The target is the phage terminase small subunit, P27 family.

Target sequence: MKMSDLKKQLLRQIDVNDQMELEKVERYLDLVRLYRKMDKAVKQYGPIVEGFNGTQTYLKTNPAIAQKVTISRAIIALGKDLNLDDLNGKVVTDNQDDYDESDLT

Starting minibinder: SPPSLSEILEYFYEKKAEVKEALKNGDLDKALDILEEVVLYIEKNPGMSDDILNAFFDFIDKALKIINKKQ

Predicted structure:
């Protein structure tokens, strides 16, 4: 979903005369942009990257993975604060799957 | 002292079951709490094999997709 389309959807669900809700929509959009950047960083660099301990290298998690979890919590919290519904999961990631928790293996 | 392979696999299956139950109940905050715990576990135990690390990350990625779908 394009960010401009997402913004239109969010603005339909709030009181556009309330400046606090308008600012929260902008914050929501910023969080989605940041999540998408972290997702790209994992795809570009992989889930495992090199770290340094002085003169030695070692393997560690890509920090973007932890950031995706934190950003997802912030997005959910702000969505609840804005009383959003009916976004069906396409906001943050590519829309494609019908799978649910039973598909976690 | 680092966990054994057996301990890592038991932890992994336990956390998968906990996330599945949270998502079944619609408790997205609990699912995220468990995922944060898993990320910290991985960071504390960096000596795991690449196959195990990739399994953890695949699980985290799929769980986040479900969480985003349910919000």
């Amino acid at each position: 979903m394009k960010m401009s389309d997402l913004k239109k959807q969010l603005l339909r669900q709030i009181d556009v005369n309330d400046q606090m809700e308008l600012e929260k929509v902008e914050r929501y959009l910023d969080l989605v942009r940041l999540y998408r950047k972290m997702d790209k960083a994992v795809k570009q660099y992989g889930p495992i990257v090199e770290g340094f301990n002085g003169t030695q290298t070692y393997l560690k998690t890509n920090p973007a993975i932890a950031q995706k979890v934190t950003i997802s919590r912030a997005i959910i919290a702000l969505g609840k604060d804005l009383n959003l519904d009916d976004l069906n999961g396409k906001v943050v990631t590519d829309n494609q799957d019908d799978y649910d928790e039973s598909d976690l293996t | 002292s680092p966990p054994s392979l057996s301990e890592i696999l038991e932890y992994f299956y336990e956390k998968k079951a906990e996330v599945k139950e949270a998502l079944k109940n619609g408790d997205l905050d609990k699912a995220l709490d468990i995922l944060e715990e898993v990320v910290l576990y991985i960071e504390k135990n960096p000596g795991m094999s690449d196959d195990i690390l990739n399994a953890f990350f695949d699980f985290i990625d799929k769980a986040l997709k479900i969480i985003n779908k349910k919000q």

All structures and binding changes described here are computer predictions, not lab measurements.

Does I66→L, in the binder's third helix, improve affinity for the target?

Prediction: No, affinity holds steady. Leucine rests against the target's Y99, D100 and L104 just as isoleucine does, so either shape seems to fit. The starting sequence remains the template, the best design so far, on which each new design is built and against which it is judged.

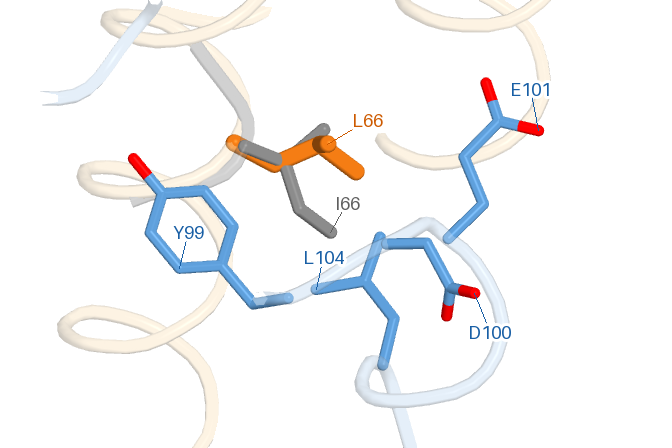
I66→L beside Y99, D100, E101 and L104, with the old side chain gray, the new one orange and target residues blue. Here and below, any dashes link polar atoms that lie close in one sampled model; only those that persist from model to model count as bonds in the text.

What's the effect on binding of D29→W in helix 2 together with K70→H in helix 3?

Prediction: Strongly negative. In the template, D29 forms salt bridges with the target's R73 and K80, and K70 forms one with its E101. Neither replacement is suited to keeping those charge pairs, but the model cannot place this binder reliably, so the cause is uncertain. Both substitutions are dropped.

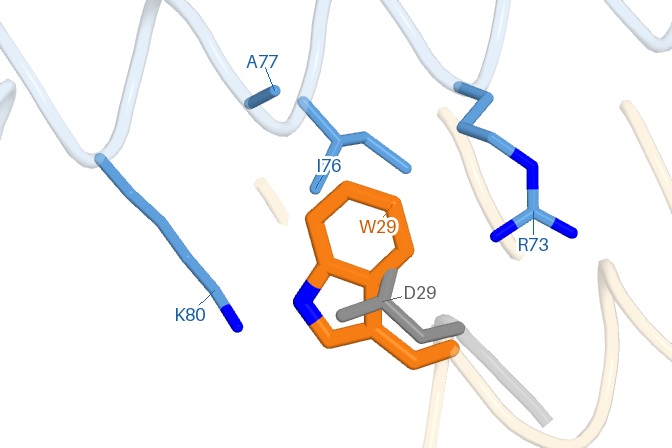
D29→W with the target's R73, I76, A77 and K80.

What consequence does N68→L, in helix 3, have for binding?

Prediction: Binding becomes stronger. Asparagine hydrogen-bonds to the target's Y35 and touches V92. Leucine gives up the bond but nestles against Y35, S72, I75 and V92. Covering this largely nonpolar patch is probably worth more than one polar link. L68 joins the template.

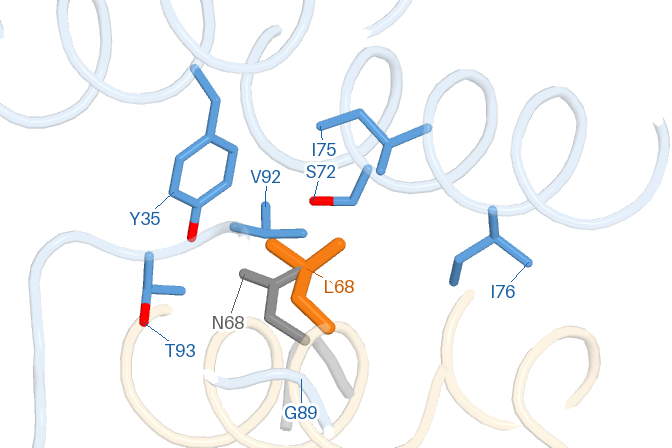
N68→L amid the target's Y35, S72, I75, I76 and V92.

Does E43→S, in helix 2, raise affinity?

Prediction: No, it stays about level. Glutamate lies against the target's T61 and hydrogen-bonds to it, while the shorter serine hardly reaches it. That bond appears dispensable, though a new contact between binder K65 and target N95 might compensate. E43 stays.

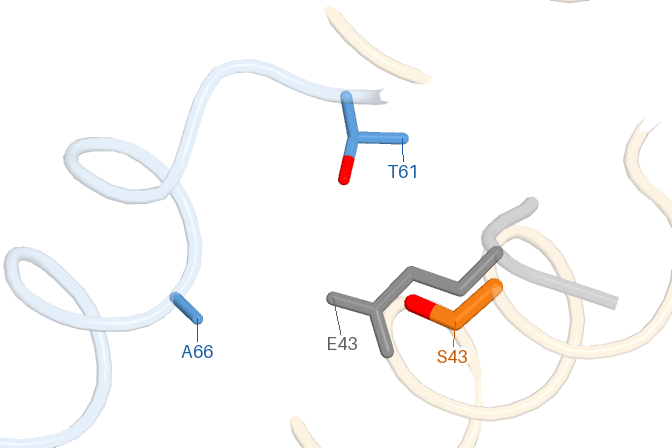
E43→S near the target's T61 and A66.

How do L53→R and K69→Q, both in helix 3, affect binding?

Prediction: Neutral. Arginine keeps leucine's contact with the target's I48, plausibly through the nonpolar stem of its side chain. At binder position 69, lysine touches the target's G89 and shares a backbone hydrogen bond with it, whereas glutamine leans on D98 and bonds to the backbone of Y99. Neither substitution is kept.

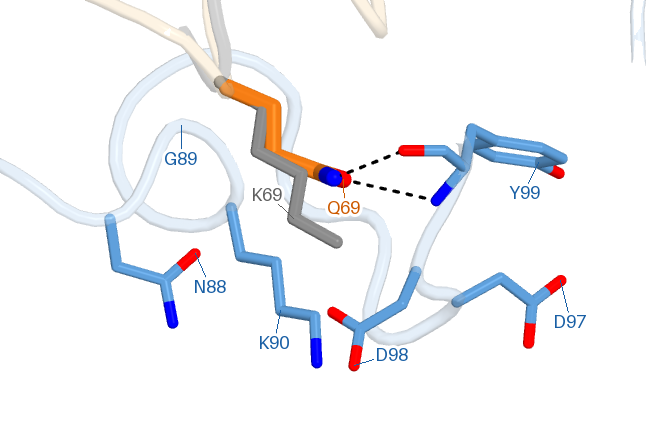
K69→Q beside the target's G89, D97, D98 and Y99.

What happens to binding with K69→Q alone?

Prediction: It is essentially unchanged. Glutamine again bonds to the target's Y99 backbone, this time touching G89, D98 and Y99. One set of loop contacts seems as good as the other, and the match with the previous result suggests that L53→R matters little too. The template keeps K69.

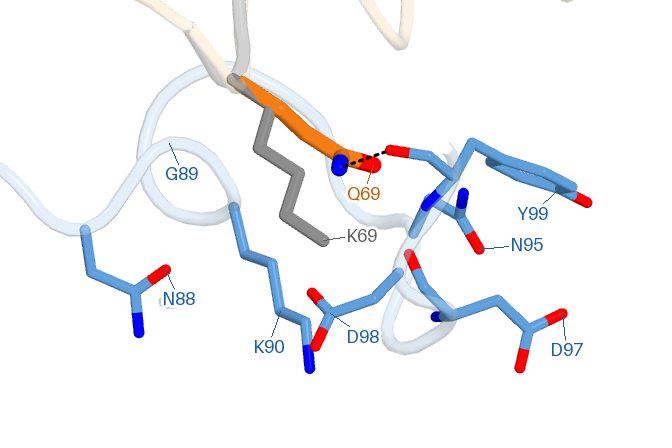
K69→Q with the target's G89, N95, D98 and Y99.

Do K20→I in helix 1 and Q71→I at the binder's C-terminus improve affinity?

Prediction: No, affinity drops. I20 still touches the target's L104 but cannot make lysine's hydrogen bond to its backbone. I71 adds I75 to an existing contact with the target's I76, yet loses glutamine's bond to Y28. Binder K16 also lets go of the target's T105 backbone. The lost bonds may outweigh the extra packing, though neither substitution can be singled out. Both are discarded.

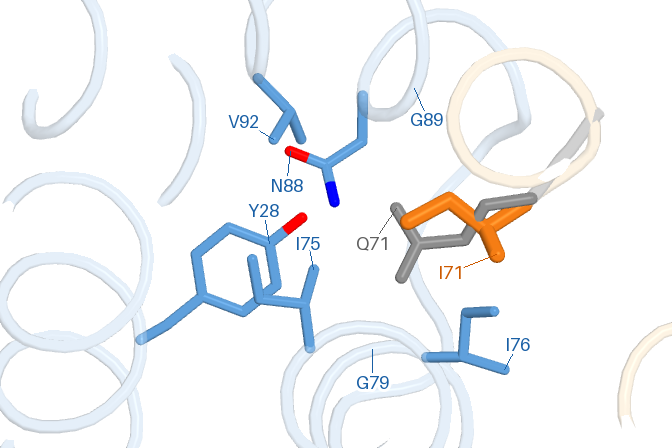
Q71→I among the target's Y28, I75, I76 and G79.

What's the effect of K16→R, in helix 1, on binding?

Prediction: Neutral. Both side chains lie against the target's last residue, T105, and hydrogen-bond to its backbone. Either long, positively charged donor seems able to do the job, and K16 is retained.

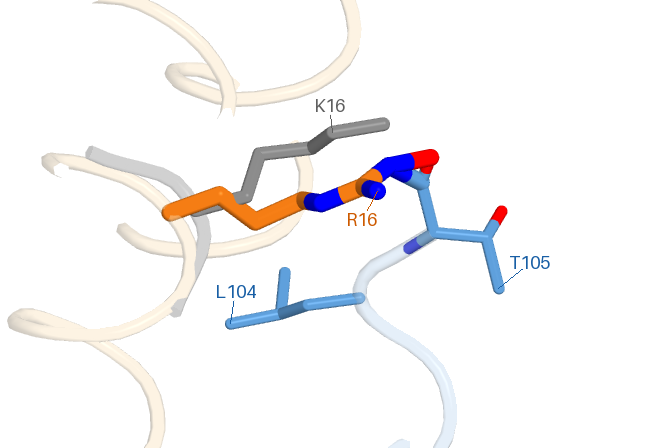
K16→R next to the target's L104 and T105.

What consequence does E36→L, in helix 2, have for binding?

Prediction: None to speak of. Leucine preserves glutamate's contact with the target's V69 but forfeits the salt bridge to R73. Binder D29 and D33 also pair with that arginine, which may make a third acidic partner unnecessary. The template is unchanged.

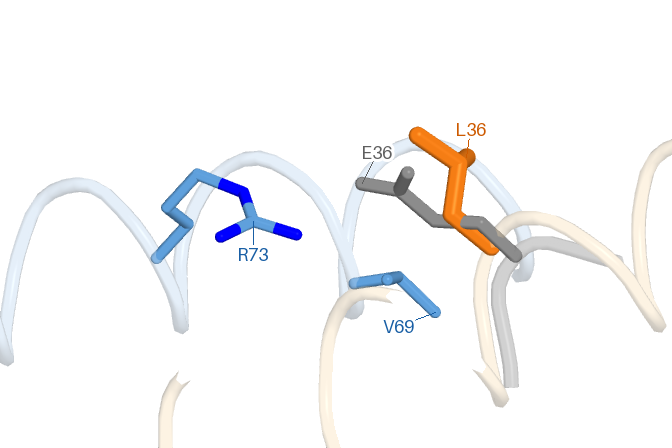
E36→L facing the target's V69 and R73.

Could N54→Q, in helix 3, improve affinity?

Prediction: No, affinity is steady. Asparagine only grazes the target's P47, and glutamine does the same despite its extra carbon. With so little contact either way, there is probably little to gain or lose. N54 stays.

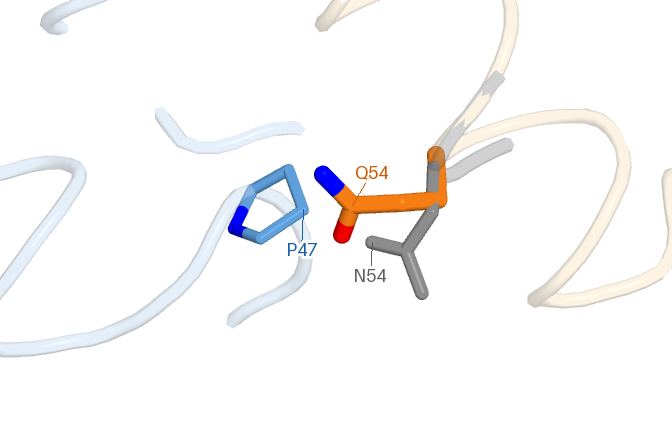
N54→Q near the target's P47.

What does K24→R, in helix 1, do to binding?

Prediction: Neutral. Arginine rests on the target's E101 as lysine does. Although the charges are opposite, neither side chain forms a salt bridge with it, so the swap offers little new chemistry. It is not carried forward.

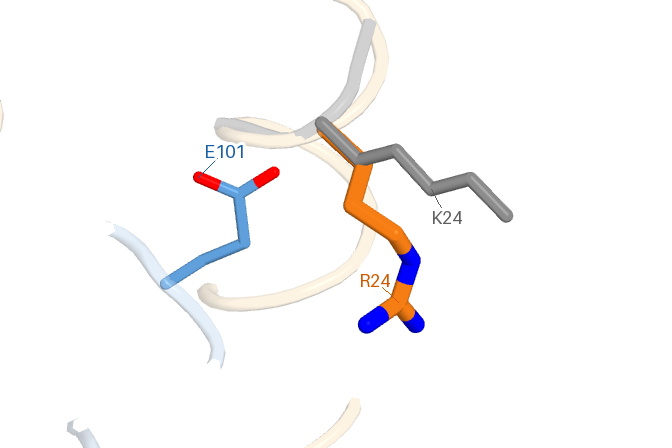
K24→R alongside the target's E101.

How does binding respond to S49→P, in the loop before helix 3, combined with K65→V within that helix?

Prediction: Binding becomes stronger. Binder residue 65 trades lysine's contact with the target's T93 for valine's with Y99, whose aromatic ring suits a compact nonpolar neighbor. Binder I66 and K70 also gain packing against the target's E101. Neither serine nor proline at 49 holds a lasting target contact, although proline could stiffen the loop. The credit cannot be divided, and both substitutions enter the template.

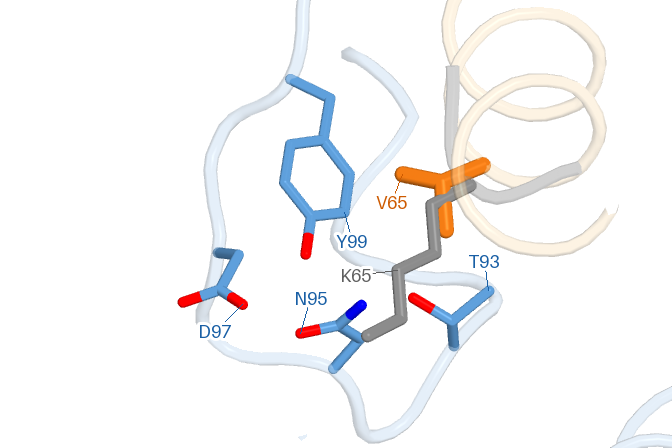
K65→V with the target's T93, N95, D97 and Y99.

Does P46→M, in the loop between helices 2 and 3, improve affinity?

Prediction: Yes, affinity improves. Proline merely brushes the target's L59, while methionine stretches across I48, L59 and K60 on the target's strands. Its long, flexible, nonpolar side chain likely covers surface that proline cannot reach. Binder E43 also regains its hydrogen bond to target T61, and the design comes out ahead despite losing contacts with the target's A66 and I76. M46 joins the template.

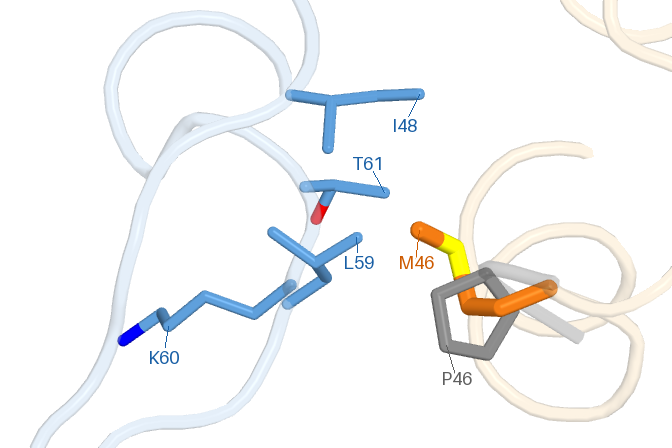
P46→M against the target's I48, L59, K60 and T61.

What's the effect on binding of F59→W in helix 3 plus Q71→L at the C-terminus?

Prediction: Negative. The bulkier tryptophan meets the target's L104 as phenylalanine does. Leucine touches the target's Y28, I76 and G79 but cannot hydrogen-bond to Y28. Binder K16 and K20 also lose their bonds to the backbones of target T105 and L104. As in the design with Q71→I, more nonpolar contact comes with fewer hydrogen bonds, which may explain the decline, but again a second substitution clouds the cause. Neither is kept.

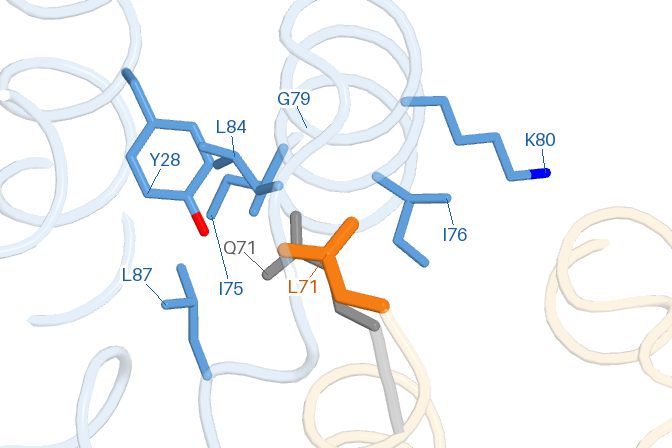
Q71→L near the target's Y28, I75, I76 and G79.

What consequence do K24→E in helix 1 and K69→Q in helix 3 have for binding?

Prediction: None; binding is about the same. E24 lies against the target's E101, which K24 scarcely touches in this template, and the like charges bring no evident penalty. Q69 keeps the bond to the target's Y99 backbone, exchanges V91 for G89 and loses the salt bridge to D98. Binder K20's bond to target L104 and L68's contact with target I75 also lapse. Positive charge seems optional at both substituted positions, and the template stands.

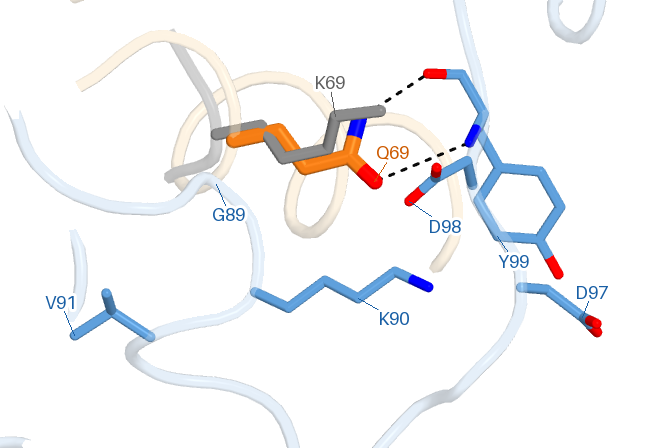
K69→Q by the target's G89, V91, D98 and Y99.

Does E21→T, in helix 1, increase affinity?

Prediction: No, affinity is steady. Neither residue makes a consistent contact with the target, which probably explains the indifference. E21 remains.

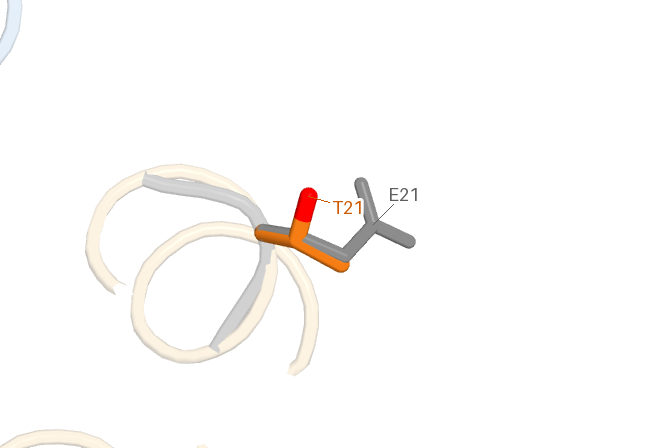
E21→T, with no target residue close enough to be drawn.

What's the effect of D29→N, in helix 2, on binding?

Prediction: Neutral. Asparagine has nearly the shape of aspartate but no charge, so the salt bridges to the target's R73 and K80 give way to a faint touch on R73. Those bridges thus look expendable. The earlier collapse with D29→W and K70→H may owe more to tryptophan's bulk or the loss of K70, though neither is tested alone. D29 stays.

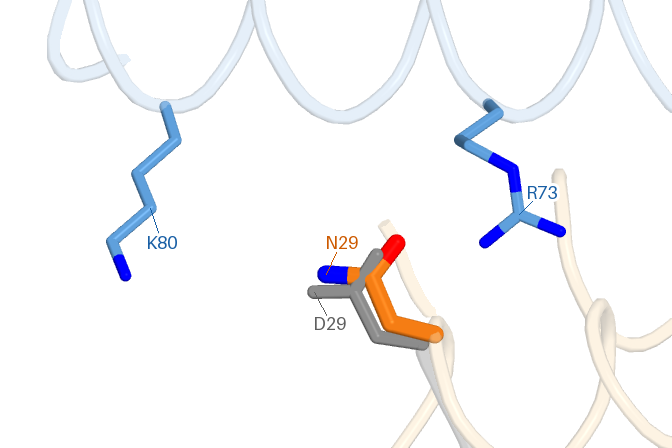
D29→N opposite the target's R73 and K80.

The best design overall carries P46→M, S49→P, K65→V and N68→L. It has a confidently modelled interface and is predicted to bind far better than the starting minibinder.

Final sequence: SPPSLSEILEYFYEKKAEVKEALKNGDLDKALDILEEVVLYIEKNMGMPDDILNAFFDFIDKALVIILKKQ

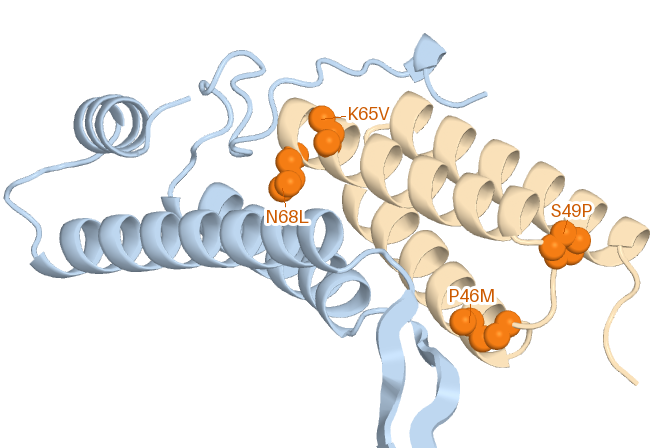
The final complex, with the target pale blue, the binder pale orange and side chains that differ from the start shown as orange spheres.

For this target, the predictions favor nonpolar side chains that extend the packing: leucine at binder position 68 against the target's Y35, I75 and V92, and methionine at 46 across its I48, L59 and K60. Valine at 65, on the target's Y99, is favored in company with proline at 49. Binder L28, L32, F57 and L64 supply further packing, though their importance is untested, and position 66 accepts isoleucine or leucine.

At the edges, the predictions favor keeping hydrogen-bonding side chains: lysine or arginine at 16 and lysine at 20 for the target's C-terminal backbone, and glutamine at 71 for its Y28. Acidic binder residues 29, 33 and 36 face the target's R73, but 29 or 36 can give up its charge individually. Positions 21, 24, 43, 53, 54 and 69 tolerate the alternatives tried without benefiting. The combinations to avoid are D29→W with K70→H above all, then K20→I with Q71→I and F59→W with Q71→L. Added nonpolar bulk appears most useful where it finds a matching surface and leaves the hydrogen bonds at the edges intact.